# Editing a minibinder against a Bacillus badius DUF4304 protein

The target was a DUF4304 domain-containing protein from Bacillus badius, possibly just one domain of it. Its site spanned strands, loops and helices, and mixed polar with hydrophobic side chains.

Target sequence: MDKKNFKESIHQSLLMQGFKKQRKFFIKEGVDTLVVIDLQKSNFSNSYYINYGFIIMQLHDNNKNVNLGNTDIKLRMRAFIEDKSMPEFDLDNDKLTEEILKFSLEKEYKENIEPSLDTKGLRNLFIKYSGLENSVSPEVRGILNIG

Starting binder: MTISEKIAELRKELEANGWSDEREKLKERVKELKAEVEAAGTPESPELAEELGYIAWRYLGID

This is the structural model for those sequences.
Amino acid sequence: MDKKNFKESIHQSLLMQGFKKQRKFFIKEGVDTLVVIDLQKSNFSNSYYINYGFIIMQLHDNNKNVNLGNTDIKLRMRAFIEDKSMPEFDLDNDKLTEEILKFSLEKEYKENIEPSLDTKGLRNLFIKYSGLENSVSPEVRGILNIG
Amino acid sequence: MTISEKIAELRKELEANGWSDEREKLKERVKELKAEVEAAGTPESPELAEELGYIAWRYLGID
């Protein structure tokens, strides 16, 4: 898949999902969470990673810099190719088409991002992904009432 | 232990104890492993560095 078409397809998909580009990041404001997405180029293959995270607005005063490093919950999107999920979007994989890219972005959005636009739905990620609670601070676990 | 094995062990410890009293020691272990990967300079080093960067970001909030 061509690099320019890859980046343009991601940009268009995220804009259609209501994200806005602010500097390097795509940001969407939910009810009481923020979603931050950043594209990372691999240094060893012609691949990209799509990293995202959630900021729980209650834990942060309103003037903090929004970036991927400051997210309270950190995840990586999967490329869904031939009934497998891959942590990388490999541009040299002939089966990574624009249609598969759009499908993968929509699946991640509908399953993980859209439900997590408020803290009630965000809690459900910790049911879905066993062990995720060990990657978040005690303050996050307290506010989400997950341990 | 190989570098790959050390990273796998560190990942397991971070998944279990990333927000424990050991957190600062775990950050130092990440720094040491990053230096070890760089010094080794093998064909696998870039992939190992990316894996190590991911677990550091996800569990320790560092780049």

The 63-residue binder met the site mainly through its third helix, with further contacts from its first helix and the following loop. Nothing was measured: every structure and outcome here was computed. Each mutant was made from, and compared with, the best design so far, called the parent.

## L14M, G18N and Y54H

The binder's L14 and G18 grazed the target's N134, and Y54 rested on its R76. Swapping in these edits was predicted to weaken binding. H54 still touched R76, M14 had no steady partner, and N18 brushed the target's S135. Binder R58 gained contact with target L132, but hydrogen bonds from binder E15 and E50 to target N134 and S42 disappeared. No single edit could be blamed.

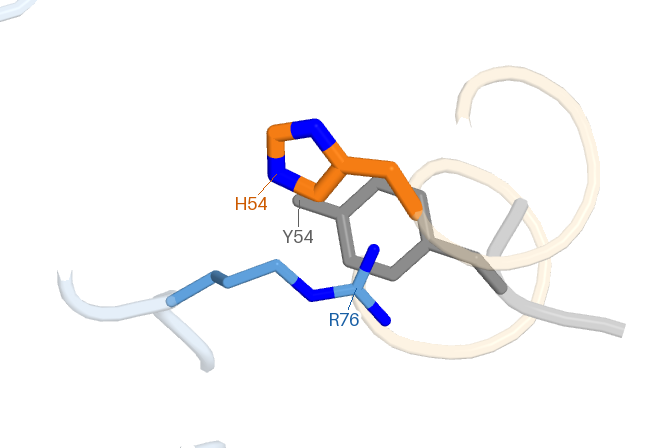
Y54H beside the target's R76, with the old side chain gray, the new one orange and target residues blue. The close-ups each come from a single predicted structure, whose polar contacts are dashed; the text follows the consensus of the predictions, so the two can differ.

## W19G and E50D

The binder's W19 lay against the target's V136, S137 and P138, hydrogen-bonding to the V136 backbone. Binder E50 hydrogen-bonded to target S42, Y49 and the N43 backbone. The computed verdict was detrimental, and the mutant could not be placed reliably. Losing the tryptophan ring was a plausible cause, though this pair alone could not show it.

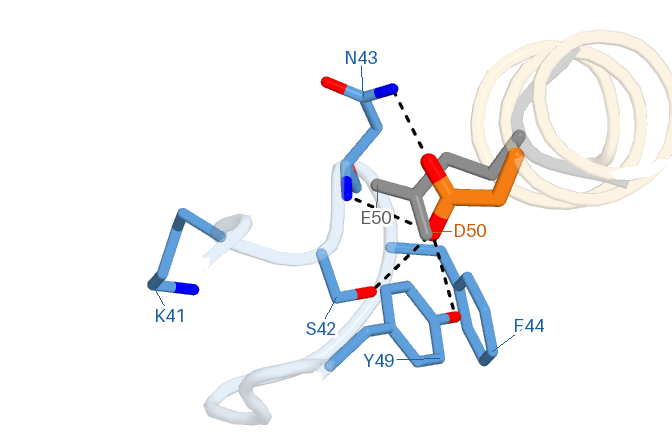
E50D with the target's S42, N43, F44 and Y49.

## W19H, Y54A and W57Q

Besides W19 and Y54, this mutant replaced the binder's W57, which nestled among the target's N51, L68, K74 and L75. Carrying these edits, the binder was expected to bind far more weakly. No dependable pose emerged, perhaps because so much aromatic surface went at once.

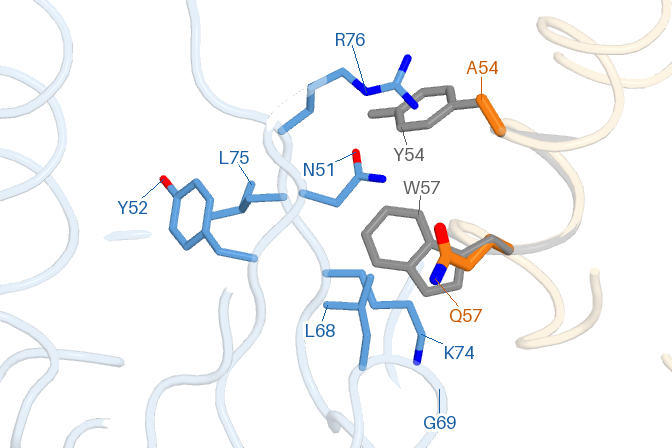
W57Q and Y54A laid onto the parent's pose, near the target's N51, L68, K74, L75 and R76.

## E47D

The binder's E47 leaned on the target's F44. Swapping in aspartate left a weaker predicted binder with an uncertain pose. The shorter side chain probably offered the ring less hydrocarbon to rest against.

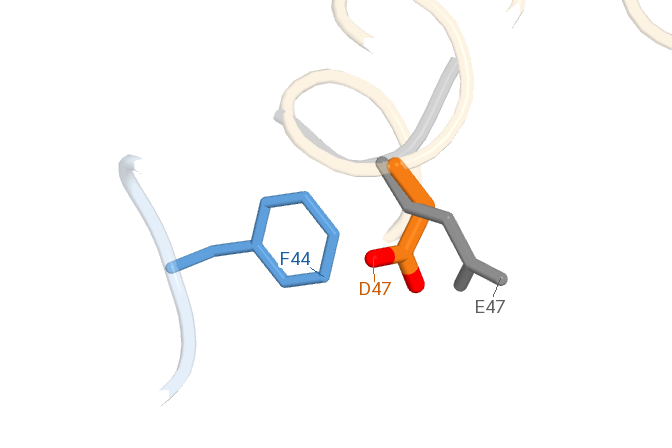
E47D beside the target's F44.

## L14E

The binder's L14, in the first helix, only skimmed the target's N134. The edit was modelled as detrimental, and no convincing pose was found. So faint a contact hardly explained this; leucine may instead have supported the binder's own fold.

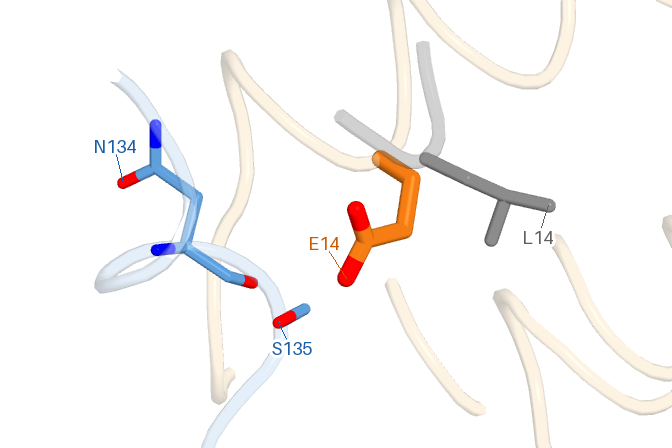
L14E laid onto the parent's pose, near the target's N134 and S135.

## E50D

Here the binder's E50, which touched the target's S42, N43, F44 and Y49, was shortened on its own. The mutant was predicted to bind more strongly and became the parent. D50 kept the hydrogen bonds and added one to the N43 side chain. Binder P46 now met target N43, and binder W57 bonded to the target's L68 backbone. The shorter acid apparently fitted this polar patch more closely, which pointed to W19G as the earlier pair's liability.

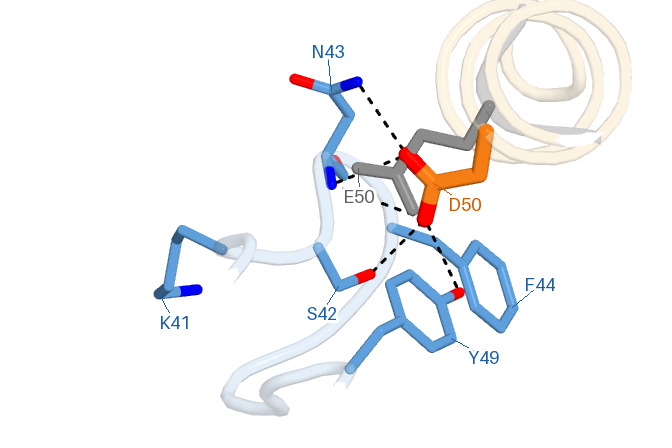
E50D among the target's S42, N43, F44 and Y49.

## K34F and E47I

The binder's K34, in the second helix, had no steady target contact, while E47 touched the target's F44. Swapping in both edits strengthened predicted binding, and both were carried forward. F34 also had no steady partner, and I47 sat against F44. A hydrophobic side chain plausibly suited that ring better than an acid, but neither edit was tested alone.

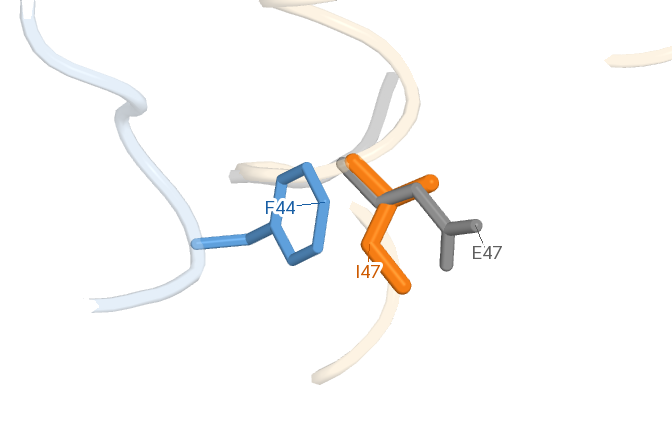
E47I against the target's F44.

## Y59R

The binder's Y59 covered the target's N134 and S135. The computed effect was detrimental. R59 kept S135 and hydrogen-bonded to the N134 backbone, and binder E15 also bonded to N134. These bonds apparently did not make up for the lost ring.

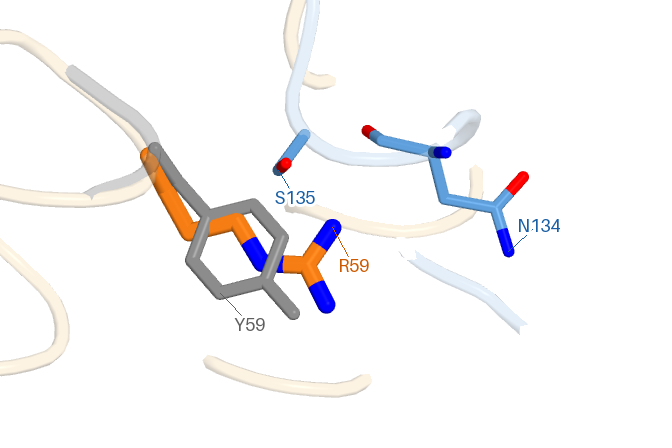
Y59R with the target's N134 and S135.

## A49H and D50M

The binder's A49 brushed the target's N43, and D50 hydrogen-bonded to its S42, N43 and Y49. Carrying both edits, the binder was expected to be much weaker, and its placement was unreliable. Methionine could not replace the acid's bonds, and histidine may have crowded the neighboring loop.

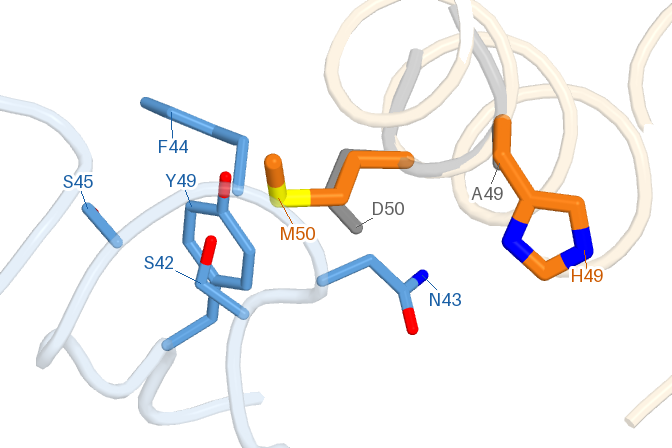
D50M and A49H laid onto the parent's pose, near the target's S42, N43, F44 and Y49.

## I47V and G61Q

The binder's I47 rested on the target's F44, and G61, in the terminal loop, grazed its G69 and K74. Swapping in this pair left a far weaker predicted binder. V47 still met F44, and Q61 brushed target K74 and S135. Binder E15 gained a backbone hydrogen bond with target N134, while W57 lost its bond to target L68. These small shifts did not clearly explain so large a drop.

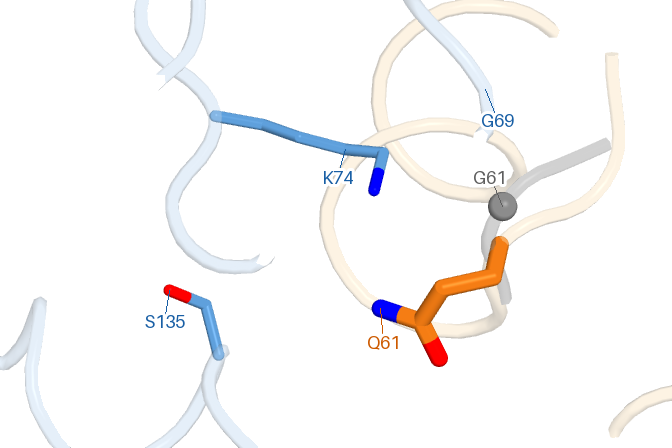
G61Q near the target's G69, K74 and S135.

## R58I

The binder's R58 lightly touched the target's K74, L132 and S135. The modelled verdict was strongly detrimental. I58 settled against target K74 and L75. Binder W57 stopped packing against L75, and its hydrogen bond moved from the target's L68 backbone to that of L75. Binder D63 also approached the like-charged target D38. In this parent, isoleucine may have displaced its tryptophan neighbor.

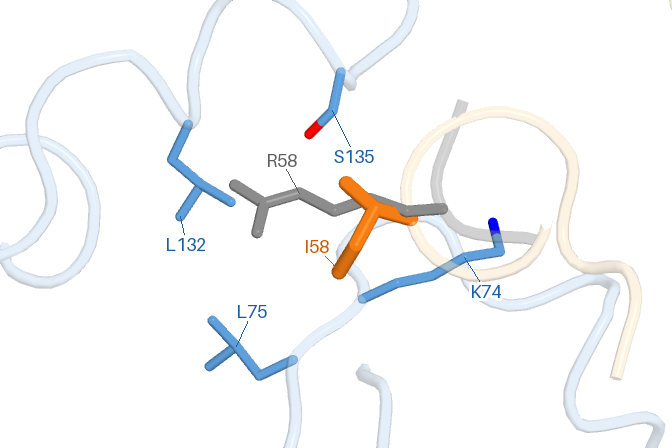
R58I among the target's K74, L75, L132 and S135.

## D50V, W57L and G61W

The binder's D50 bonded to the target's polar patch, W57 lay among its N51, L68, K74 and L75, and G61 skimmed its G69 and K74. With these edits, predicted binding fell far below the parent's, and no trustworthy pose remained. Lost hydrogen bonds, a missing ring or added bulk could each have contributed.

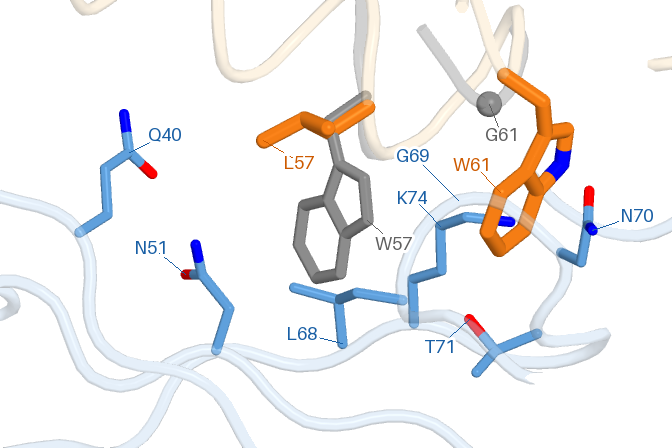
W57L and G61W laid onto the parent's pose, near the target's N51, L68, G69 and K74.

## L14H and W57Y

The binder's L14 grazed the target's N134, while W57 both packed into the site and bonded to the target's L68 backbone. Swapping in these edits greatly weakened predicted binding and left the pose unresolved. Tyrosine may not have matched tryptophan's shape and ring NH, but L14H could also have been responsible.

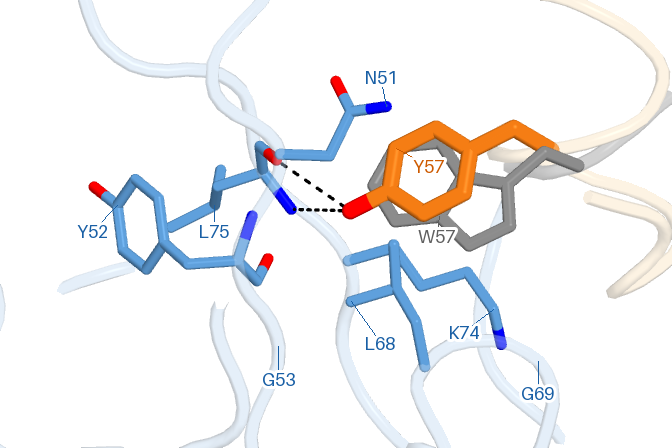
W57Y among the target's N51, L68, K74 and L75.

## E15L

The binder's E15 lay against the target's N134. The edit was computed to be detrimental. L15 made only glancing contact there, and binder Y59 lost N134 too. A polar side chain probably suited the asparagine better.

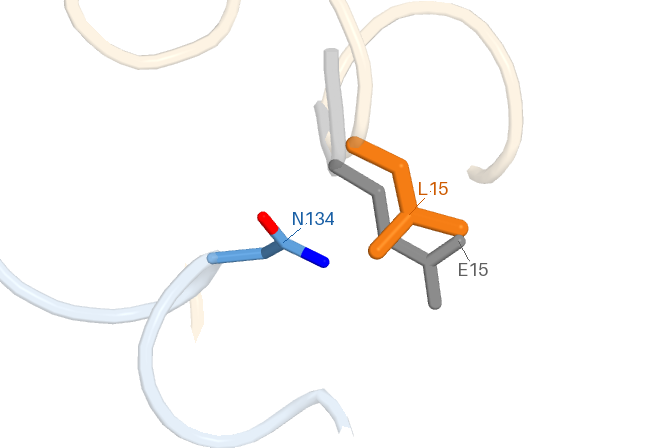
E15L beside the target's N134.

## G41K, Y54E and R58I

The binder's G41, in a loop, had no steady partner; Y54 rested on the target's R76, and R58 brushed its K74, L132 and S135. Carrying these edits, the binder was predicted to be far stronger, and it became the parent.

The pose shifted. E54 formed a salt bridge with the target's R78 and touched its P87, I58 met its L75, and K41 had no steady contact. The backbones of binder E15, A16 and W19 hydrogen-bonded to target N134. Binder W19, P46 and I47 gave up, respectively, the bond to target V136 and the contacts with N43 and F44. The salt bridge may have favored a pose that accommodated I58, unfavorable on its own, though Y54E was never isolated.

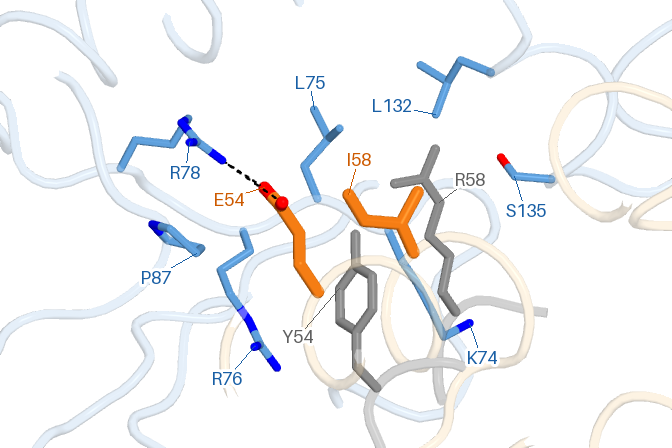
R58I and Y54E with the target's K74, L75, R76, R78 and P87.

## F34W, A49N and E54K

The binder's F34 now grazed the target's F44, A49 pressed against that ring, and E54 paired with the target's R78. Swapping in these edits left a much weaker predicted binder with no reliable pose. Lysine probably repelled R78, although the larger residues near F44 may also have interfered.

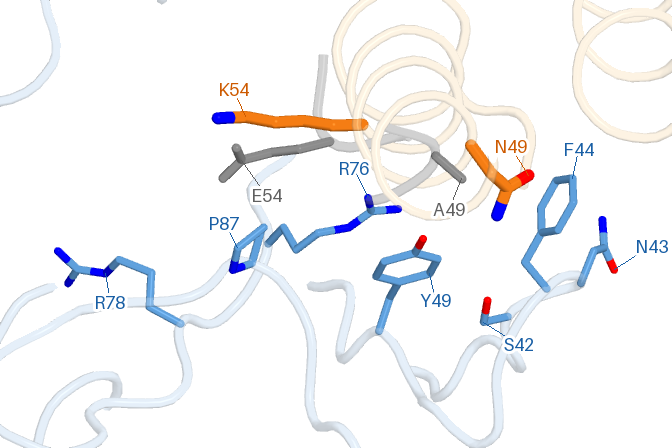
A49N and E54K near the target's F44, R76, R78 and P87.

## What the predictions favor

The best design carried K34F, G41K, E47I, E50D, Y54E and R58I. It was predicted to bind far better than the start, with a confidently modelled interface.

Final binder: MTISEKIAELRKELEANGWSDEREKLKERVKELFAEVEAAKTPESPILADELGEIAWIYLGID

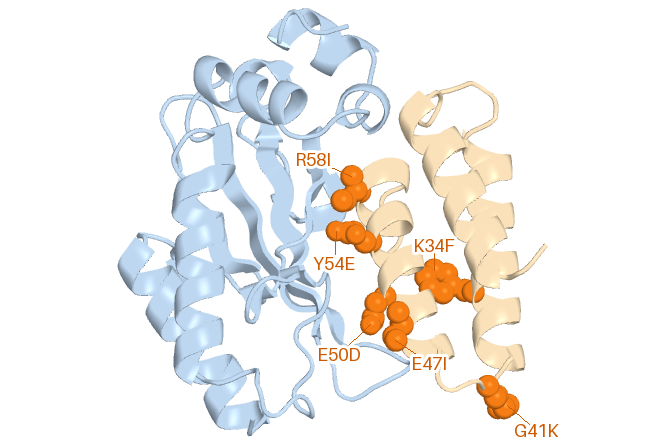
The final complex, with the target pale blue, the binder pale orange and side chains that differ from the start as orange spheres.

The predictions favored aromatic binder residues at 19, against the target's V136 to P138; at 57, among its N51, L68, K74 and R76; and at 59, along its G131, L132, N134 and S135. They favored a short acid at binder position 50, bonding to target Y49 despite the nearby like charge of target E88, and an acid at 54 facing target R78. The target's N134 took backbone hydrogen bonds from binder positions 15, 16 and 19, while its F44 was cradled by binder V37, E38, P46 and A49.

Isoleucine at binder position 58 was favored only alongside G41K and Y54E. The predictions argued against replacing either interface tryptophan, L14 or E15, and against a hydrophobic residue at 50 or a positive charge at 54, though several of these warnings rested on combined edits.